Antibody changes against a YCII-related domain-containing protein

The target is a bacterial YCII-related domain-containing protein: MARAQLLQFIYTLEPVRPEVVTDPNVWTEKDEQTFQRHWAYLSKATEEGIVILAGRAQDGQGPAICVFEAKSEAEARTFMESDPFVAEGFARARLHPFRVALQRKQKI

The starting antibody Fv, with VH and VL each numbered sequentially: VH: QVQLKESGPGLVQPSQTLSLTCTVSGFSLNNVRINWVRQATGRGLEWMGGVWGDGDIVYNSALKSRLTITRDTSKSQVFLKMHSLQSEDTATYYCARVVNLFMDKPGVMTAWGQGTTVTVSS VL: DIQMTQSPASLSASLGETVTIECRASEDILFYLAWYQQKPGKSPQLLIYNAVVLVTGVPSRFSGSGSGTQYSLKINSLQSEDVASYFCQHYDELPFTFGGGTKLELK

Predicted structure:
């Protein structure tokens, strides 16, 4: 199996409707369907080791992010644009090259 | 409009089986998680179990041996059956929808039914 | 199972006072904590999730704080409509568990 050289990237997510961050009561049935696909997309990518971490700031105002690996910027953009939150128009995303400078070791 | 409503018997006898129905409207059971939570006077709230959007059923281990949760998505209903009732099972029983959160772990409930009170006495 | 210990069990306060309700988890719950308000005869209503995030429509006099195993709900400038029972809930892992509740009354 050929060994791939992987680069690191981050994308930020900003919901098209900011109120979805703090008010779950504004979510429509369509929003809920998009969430299920988005959750499955990122969960699988995390299990496979593509996603290094994903989450959001807990103050209701800060960023939501996904840090991940890809072979190229083109593949990274495809990965970001394939996120159902992005593909289905629930959120806007911005891609940046990234480098994990420090990461704690997992305890055994 | 998102709504949940519990229904079932108000009075049951010890050792009998409780059967409750949660009827939902305004959303599909395929897309959300539904929990059962009960509240006994003076003992607070207890999560009993739930059904997830993919159909997985989870139970509180303390109740698992006598608790069955099922659903019928075509009828928009979730069911709770609990065997071997005792007086400490007297409570108000709620069904509640777990909310999805933006880029965050689900687990909180914003839509609750009105509750149905079940009294276990002879 | 993660145990939630809530204190005090009951609390009396005057209008305009600031009150604080405490919730302690038996292990780190990583901010996965919700606060519910339950008025007499009503179902619980979500006030705060992720320890600190107010649901839209909840008055700004409510605030949540804490981290790790220690969390608090604070009500500034108590109002008569705040008479209720308050419950914390963790959702870090199954089973979800609740604190024992705090019954808030006016003096």
């Amino acid at each position: 199996m050929a060994r791939a050289q992987l680069l690191q990237f981050i994308y930020t997510l900003e919901p098209v409707r900011p109120e979805v961050v703090t008010d779950p009561n504004v979510w429509t049935e369509k929003d809920e369907q998009t969430f299920q696909r988005h959750w499955a997309y990122l969960s699988k990518a995390t299990e496979e080791g593509i996603v290094i971490l994903a989450g959001r700031a807990q103050d209701g105002q800060g960023p939501a992010i996904c840090v991940f690996e890809a072979k190229s910027e083109a593949e990274a953009r495809t990965f970001m644009e394939s996120d159902p939150f992005v593909a289905e128009g629930f959120a806007r995303a911005r891609l940046h090259p990234f480098r994990v400078a420090l990461q704690r070791k997992q305890k055994i | 409009q998102v709504q949940l409503k519990e229904s079932g018997p108000g009075l049951v006898q010890p050792s009998q089986t409780l059967s409750l129905t949660c009827t939902v409207s305004g959303f599909s059971l395929n897309n959300v998680r539904i929990n059962w939570v009960r509240q006994a006077t003076g003992r607070g709230l207890e999560w009993m179990g739930g059904v997830w959007g993919d159909g997985d059923i989870v139970y509180n281990s303390a109740l698992k041996s006598r608790l069955t949760i099922t659903r019928d998505t075509s009828k928009s209903q979730v069911f709770l059956k609990m065997h071997s009732l005792q007086s400490e099972d007297t409570a108000t029983y709620y069904c509640a929808r777990v909310v999805n959160l933006f880029m965050d772990k689900p687990g909180v409930m914003t839509a609750w039914g009105q509750g149905t009170t079940v009294t276990v006495s002879s | 199972d993660i145990q939630m210990t809530q204190s005090p069990a009951s609390l009396s306060a005057s209008l305009g006072e600031t009150v604080t309700i405490e919730c302690r988890a038996s292990e780190d719950i990583l901010f996965y904590l919700a606060w519910y308000q339950q008025k007499p005869g009503k179902s619980p209503q979500l006030l705060i999730y992720n320890a600190v995030v107010l649901v839209t429509g909840v008055p700004s006099r409510f605030s949540g704080s804490g981290s790790g195993t220690q969390y608090s709900l604070k009500i500034n400038s108590l109002q008569s409509e705040d008479v209720a029972s308050y419950f914390c809930q963790h959702y870090d892992e199954l089973p979800f568990t609740f604190g024992g509740g705090t019954k808030l009354e006016l003096k």

All structures and outcomes here come from computed predictions of the interface, and none from measurement.

Q: Round 1 puts phenylalanine in place of both VH Gly53 and VH Leu101. The glycine has no lasting contact, and the leucine grazes target Pro24, Trp27 and Phe35. How does this compare with the start?

A: It scores above the start and becomes the current lead. VH Phe53 rests against target Gln36, and VH Phe101 against target Pro24. The rings probably cover more surface, though neither can be credited alone.

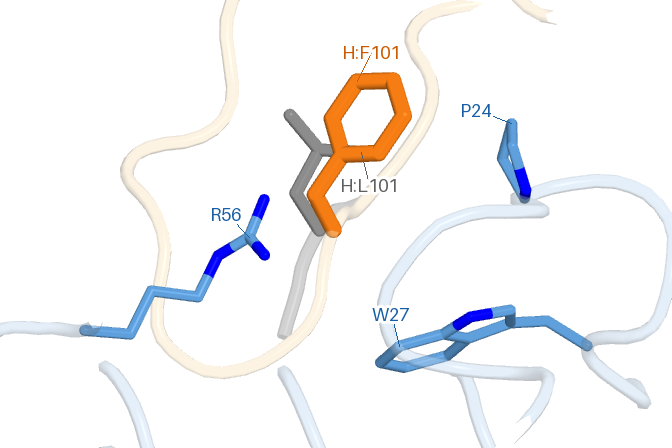
Phenylalanine in place of VH Leu101 near target Pro24, Trp27 and Arg56, with the old side chain gray, the new one orange and target residues blue. In every panel, a dashed line is a polar contact in that particular model; the description keeps to bonds found in a majority of the models.

Q: Round 2 tries arginine in place of VH Val32, which only brushes target Gln36. What happens?

A: The design scores below the current lead, so valine stays. VH Arg32 forms a salt bridge with target Glu32, while VH Arg97 loses its own bridge to that residue. The new charge seems to compete for a partner that is already paired.

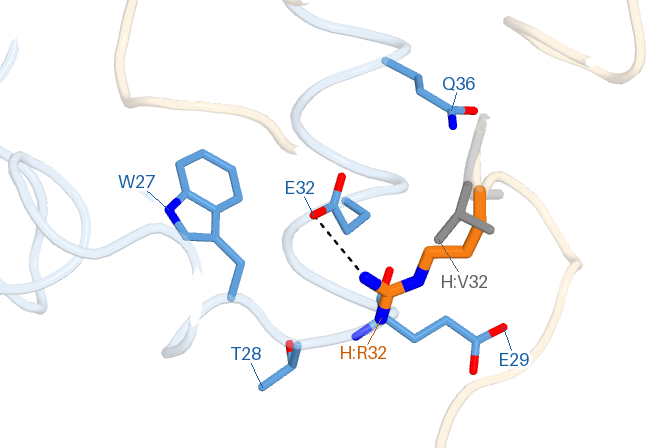
Arginine in place of VH Val32, with target Trp27, Thr28, Glu29, Glu32 and Gln36.

Q: VH Asp104 forms a salt bridge with target Arg56. How does round 3 fare with glutamine in its place?

A: It scores about level with the current lead, which keeps aspartate. The glutamine only skims target Phe35 and Arg56. Its loop loses contacts with target Trp39 and Leu42 but gains others with Glu14, Thr22 and Trp27, which may offset the missing bridge.

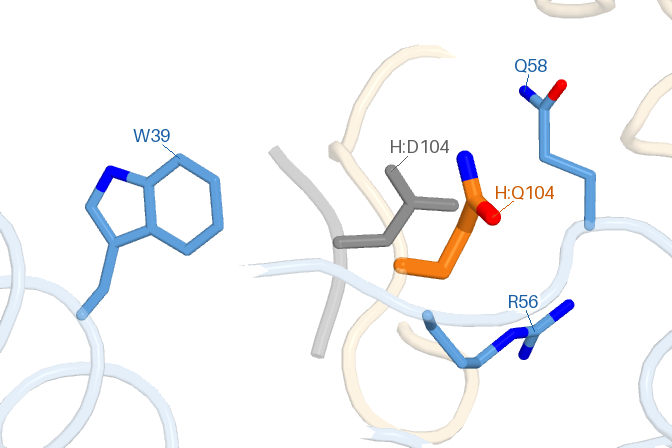
Glutamine in place of VH Asp104, with target Trp39, Arg56 and Gln58.

Q: Round 4 puts isoleucine in place of VL Val53, which lies against target Gln58. What is the result?

A: The score is about the same, and valine is retained. Isoleucine meets the same glutamine, so its extra carbon appears to add little.

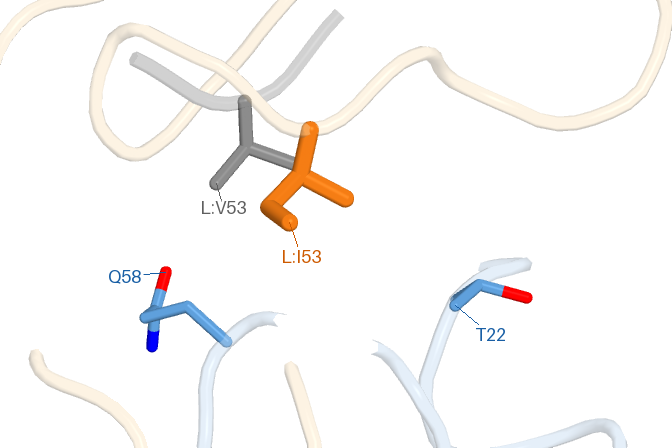
Isoleucine in place of VL Val53, with target Thr22 and Gln58.

Q: In round 5, leucine returns in place of VH Phe101, whose ring sits on target Pro24. How does it do?

A: It scores far below the current lead and is dropped. No reliable binding pose is predicted, so there are no contacts to explain the fall. Phenylalanine is favored over leucine in this background, though that does not show that a ring is required.

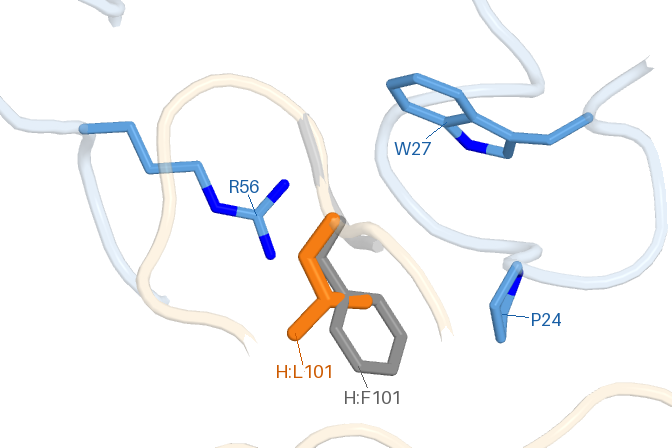
Leucine in place of VH Phe101, with target Pro24, Trp27 and Arg56.

Q: Round 6 puts isoleucine in place of VH Val32, proline in place of VH Asn100, glutamine in place of VH Phe101 and alanine in place of VH Thr110. On the target, the valine grazes Gln36, the asparagine meets Trp27 and Phe35 and hydrogen-bonds to Glu32, and the phenylalanine covers Pro24. The threonine has no regular partner. What follows?

A: Scoring far above the current lead, this design takes over. VH Pro100 nestles against target Trp27, Glu32 and Phe35, while the other new residues make only glancing contact. The unchanged VH Phe27 now meets target Thr28, Glu29 and Glu32. Proline may stiffen CDR-H3 and suit its aromatic neighbors, but the gain belongs to the whole set.

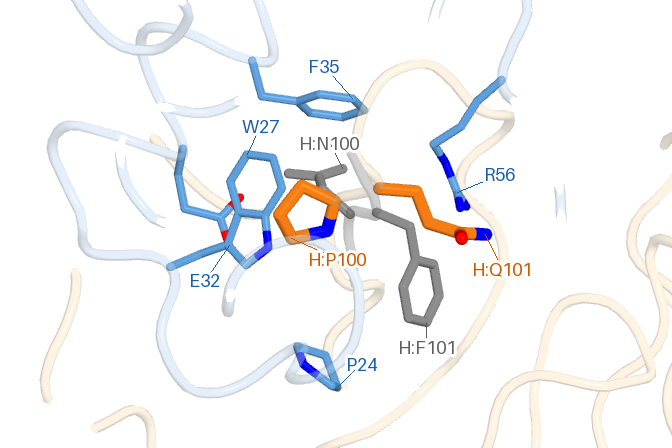
Proline in place of VH Asn100 and glutamine in place of VH Phe101, with target Pro24, Trp27, Glu32, Phe35 and Arg56.

Q: Round 7 tries serine in place of VH Asn31, which touches and hydrogen-bonds to target Glu29 and Gln33. Where does it land?

A: It scores above the current lead and is carried forward. Serine keeps hydrogen bonds to both residues but no longer presses against target Gln33. A shorter polar side chain may fit more easily beside this helix.

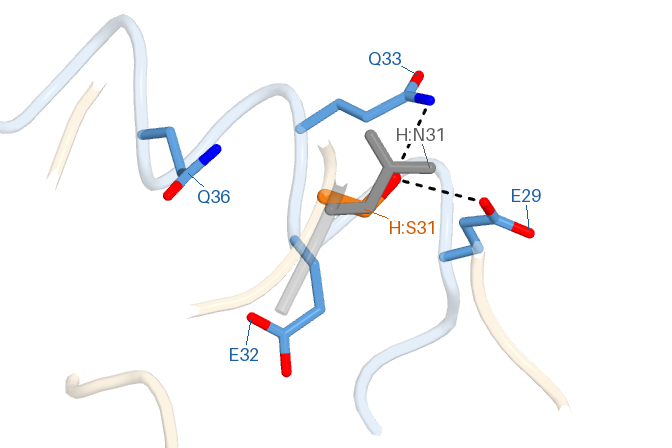
Serine in place of VH Asn31, with target Glu29, Glu32, Gln33 and Gln36.

Q: Round 8 brings leucine in place of VH Phe27 and asparagine in place of VH Arg33. The ring lies on target Thr28, Glu29 and Glu32. The arginine salt-bridges to target Glu32, leans on Phe35 and hydrogen-bonds to Gln36. How does the pair fare?

A: The pair scores below the current lead and is set aside. VH Leu27 keeps target Thr28 and Glu29 but misses Glu32, and VH Asn33 makes no stable contact. Thinner coverage around target Glu32 is a likely cause, with either change possibly responsible.

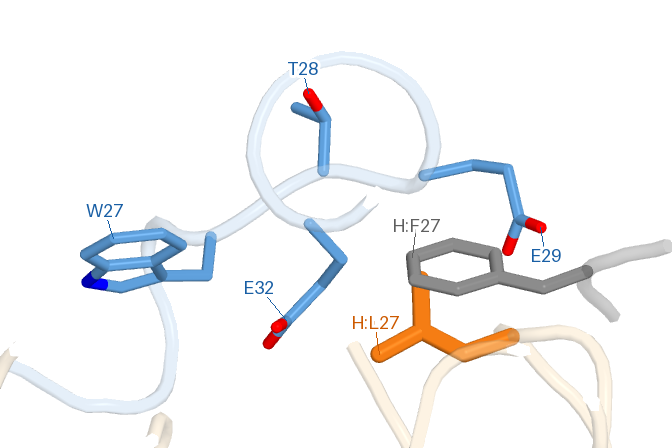
Leucine in place of VH Phe27, with target Trp27, Thr28, Glu29 and Glu32.

Q: Round 9 has serine in place of VH Asn30, leucine in place of VH Phe53, threonine in place of VH Val99 and asparagine in place of VH Asp104. On the target, the old residues respectively make a backbone hydrogen bond to Gln36; cover Phe35, Gln36 and Trp39; touch Pro24; and pair with Arg56 and Gln58. What happens?

A: The result scores far below the current lead, which stands. VH Ser30 loses contact, VH Leu53 merely grazes target Gln36, and VH Thr99 still meets target Pro24. VH Asn104 touches target Arg56 without a salt bridge. Lost aromatic packing and charge pairing may both contribute.

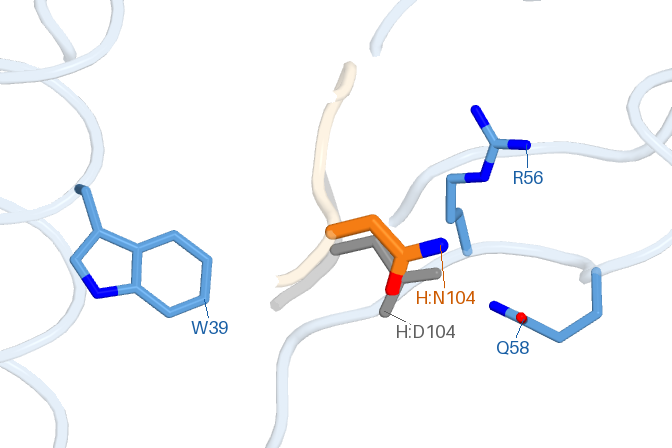
Asparagine in place of VH Asp104, with target Trp39, Arg56 and Gln58.

Q: Round 10 again puts isoleucine in place of VL Val53, which now brushes target Thr22. How does it compare?

A: This time it scores below the current lead, and valine remains. Isoleucine presses on target Thr22, while VH Met103 loses contact with target Arg56. The added bulk may nudge the interface, suggesting that the effect of a change depends on its surroundings.

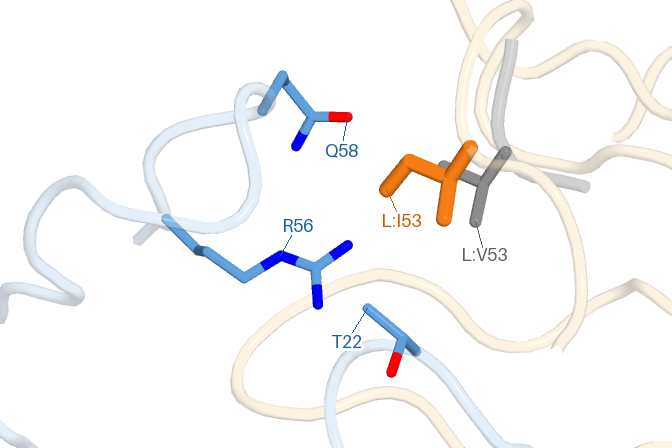
Isoleucine in place of VL Val53, with target Thr22, Arg56 and Gln58.

Q: VH Lys105 lies along target Trp39. What does proline in its place do in round 11?

A: It scores far below the current lead and is discarded. The proline finds no lasting partner, and the pose shifts. VH Pro100 and VH Gln101 gain contacts, but VH Arg33 and VH Phe53 leave target Phe35, and VH Phe27 leaves target Glu32. Proline's restricted backbone probably reshapes CDR-H3.

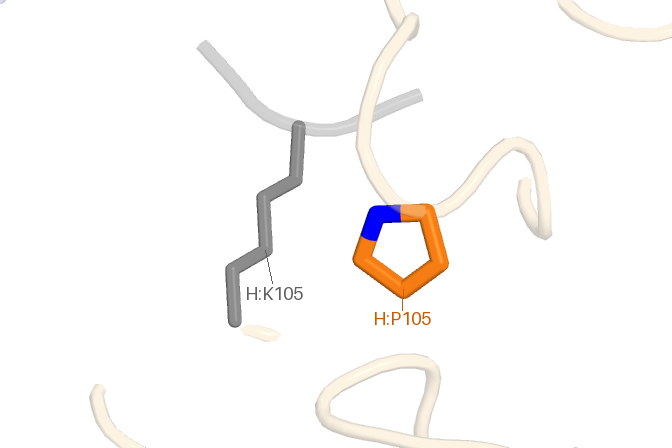
Proline in place of VH Lys105, with the old binder laid onto the new pose.

Q: Round 12 tries glutamate in place of VL Leu30, which has no consistent target contact. What is the outcome?

A: The two designs score about alike, and leucine stays. The glutamate just reaches target Arg104, perhaps too loosely for the opposite charges to matter, and VL Thr56 loses its hydrogen bond to target Asp23.

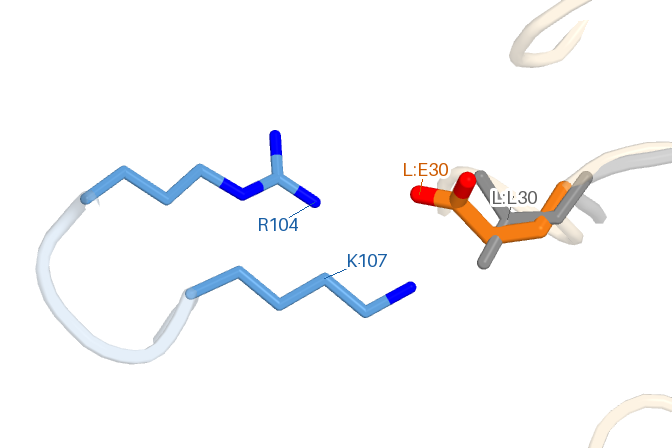
Glutamate in place of VL Leu30, with target Arg104 and Lys107.

Q: Round 13 puts asparagine in place of both VH Pro100 and VH Asp104, aspartate in place of VL Asn50 and serine in place of VL Thr56. On the target, the old residues respectively sit against Trp27, Glu32 and Phe35; bond with Arg56 and Gln58; skim that same pair; and hydrogen-bond to Asp23. How does this set do?

A: It scores far below the current lead, and none of it is kept. VH Asn100 meets target Trp27 and Phe35 and hydrogen-bonds to Glu32. Target Arg56 takes a hydrogen bond from VH Asn104 and a salt bridge from VL Asp50, and VL Ser56 bonds to target Thr22. However, VH Arg33 loses its bridge to target Glu32 and its contact with Phe35, and VH Phe102 leaves target Val21. These losses may outweigh the new polar links.

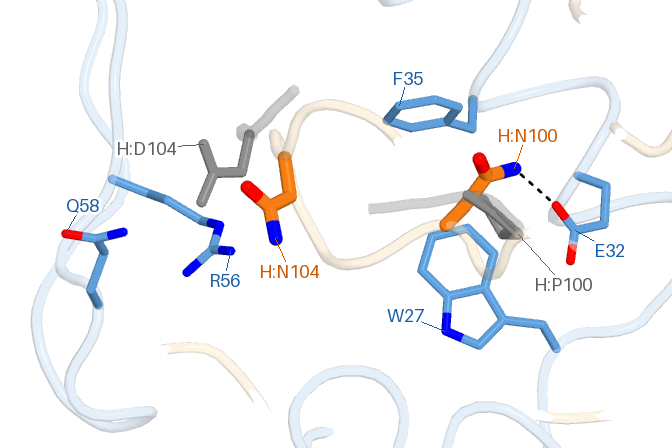
Asparagine in place of VH Pro100 and VH Asp104, with target Trp27, Glu32, Phe35, Arg56 and Gln58.

Q: Round 14 uses serine in place of VH Asn30, tyrosine in place of VH Phe102, leucine in place of VH Asp104 and glutamate in place of VL Asn50. On the target, the old residues respectively make a backbone hydrogen bond to Gln36; fill a pocket of Leu13, Pro15, Val21, Ala64, Phe85 and Phe90; pair with Arg56 and Gln58; and graze those last two. What results?

A: It scores roughly even with the current lead and does not replace it. VH Ser30 keeps the backbone bond, and VH Tyr102 occupies the pocket, hydrogen-bonding to the backbone of target Leu13. VH Leu104 rests on target Arg56 and Gln58 while VL Glu50 takes over the salt bridge, so gains and losses may balance.

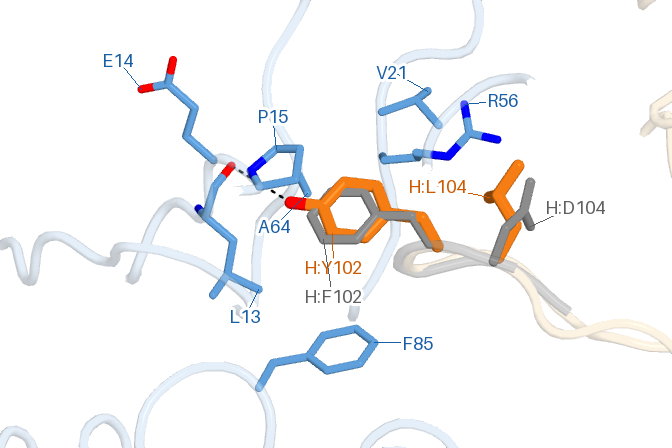
Tyrosine in place of VH Phe102 and leucine in place of VH Asp104, with target Leu13, Pro15, Val21, Arg56, Ala64 and Phe85.

Q: Round 15 places threonine in place of VH Ser31, serine in place of VH Arg97, arginine in place of VH Pro106 and histidine in place of VL Thr56. On the target, the old residues respectively hydrogen-bond to Glu29 and Gln33; salt-bridge to Glu32; lie on Phe35 and Trp39; and hydrogen-bond to Asp23. How does it fare?

A: This design scores below the current lead and is left behind. VH Thr31 keeps the hydrogen bonds and VL His56 meets target Thr22 and Asp23, but VH Ser97 and VH Arg106 lack steady partners. Losing a salt bridge and the packing against aromatic rings plausibly explains the drop.

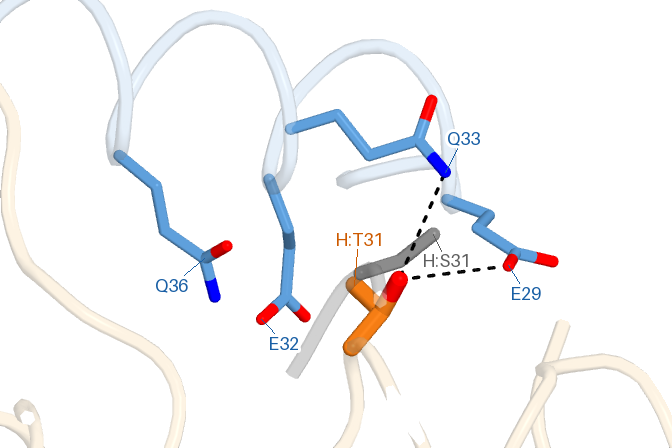
Threonine in place of VH Ser31, with target Glu29, Glu32, Gln33 and Gln36.

Q: Round 16 tries methionine in place of VL Phe31, which makes no lasting target contact. What happens?

A: The score is essentially unchanged, and phenylalanine stays. Methionine finds no stable partner either, which probably explains the tie.

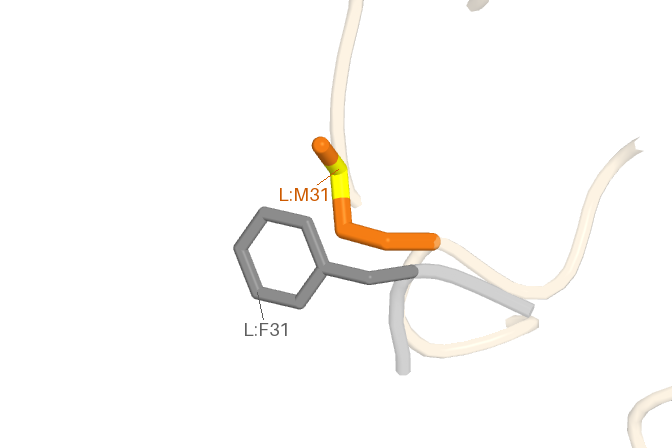
Methionine in place of VL Phe31.

The best design overall comes from round 7 and scores far above the start, with a confidently predicted interface. It carries VH Ser31, Ile32, Phe53, Pro100, Gln101 and Ala110, with VL unchanged: VH: QVQLKESGPGLVQPSQTLSLTCTVSGFSLNSIRINWVRQATGRGLEWMGGVWFDGDIVYNSALKSRLTITRDTSKSQVFLKMHSLQSEDTATYYCARVVPQFMDKPGVMAAWGQGTTVTVSS VL: DIQMTQSPASLSASLGETVTIECRASEDILFYLAWYQQKPGKSPQLLIYNAVVLVTGVPSRFSGSGSGTQYSLKINSLQSEDVASYFCQHYDELPFTFGGGTKLELK

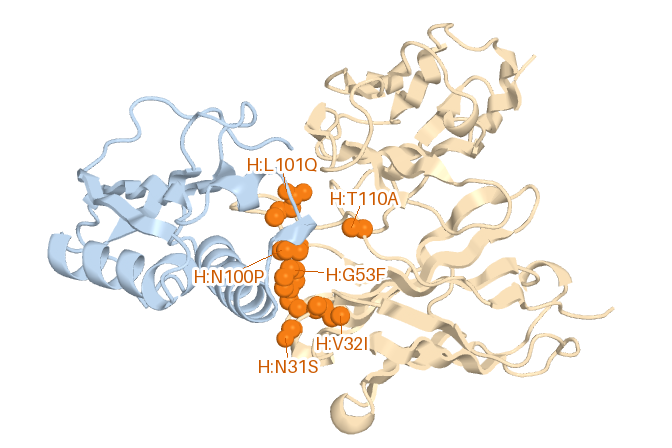
The whole final complex, with the target pale blue, the binder pale orange and side chains that differ from the start as orange spheres.

The predictions favor a binder that works mainly through VH. An aromatic ring at VH 102 fills the target's hydrophobic pocket, joined by VH Met103, which is never varied. VH Phe53, Pro100, Lys105 and Pro106 offer nonpolar surface to the patch formed by target Trp27, Phe35 and Trp39. The acidic stretch of the target helix suits arginines at VH 33 and 97, a ring at VH 27 and a small hydrogen-bonding residue at VH 31. Several of these preferences rest on grouped changes and remain tentative.

VH Asp104 pairs with target Arg56, though glutamine scores about as well in an earlier background, as does leucine in a set that includes VL Glu50. VL Tyr49 and Thr56 add hydrogen bonds along target Val21 to Asp23.

The predictions disfavor a competing arginine at VH 32, proline at VH 105, leucine in place of VH Phe101 and, in the final background, isoleucine at VL 53. They also disfavor sets of changes that strip salt bridges from target Glu32 or uncover target Phe35 and Trp39, even when new contacts appear elsewhere.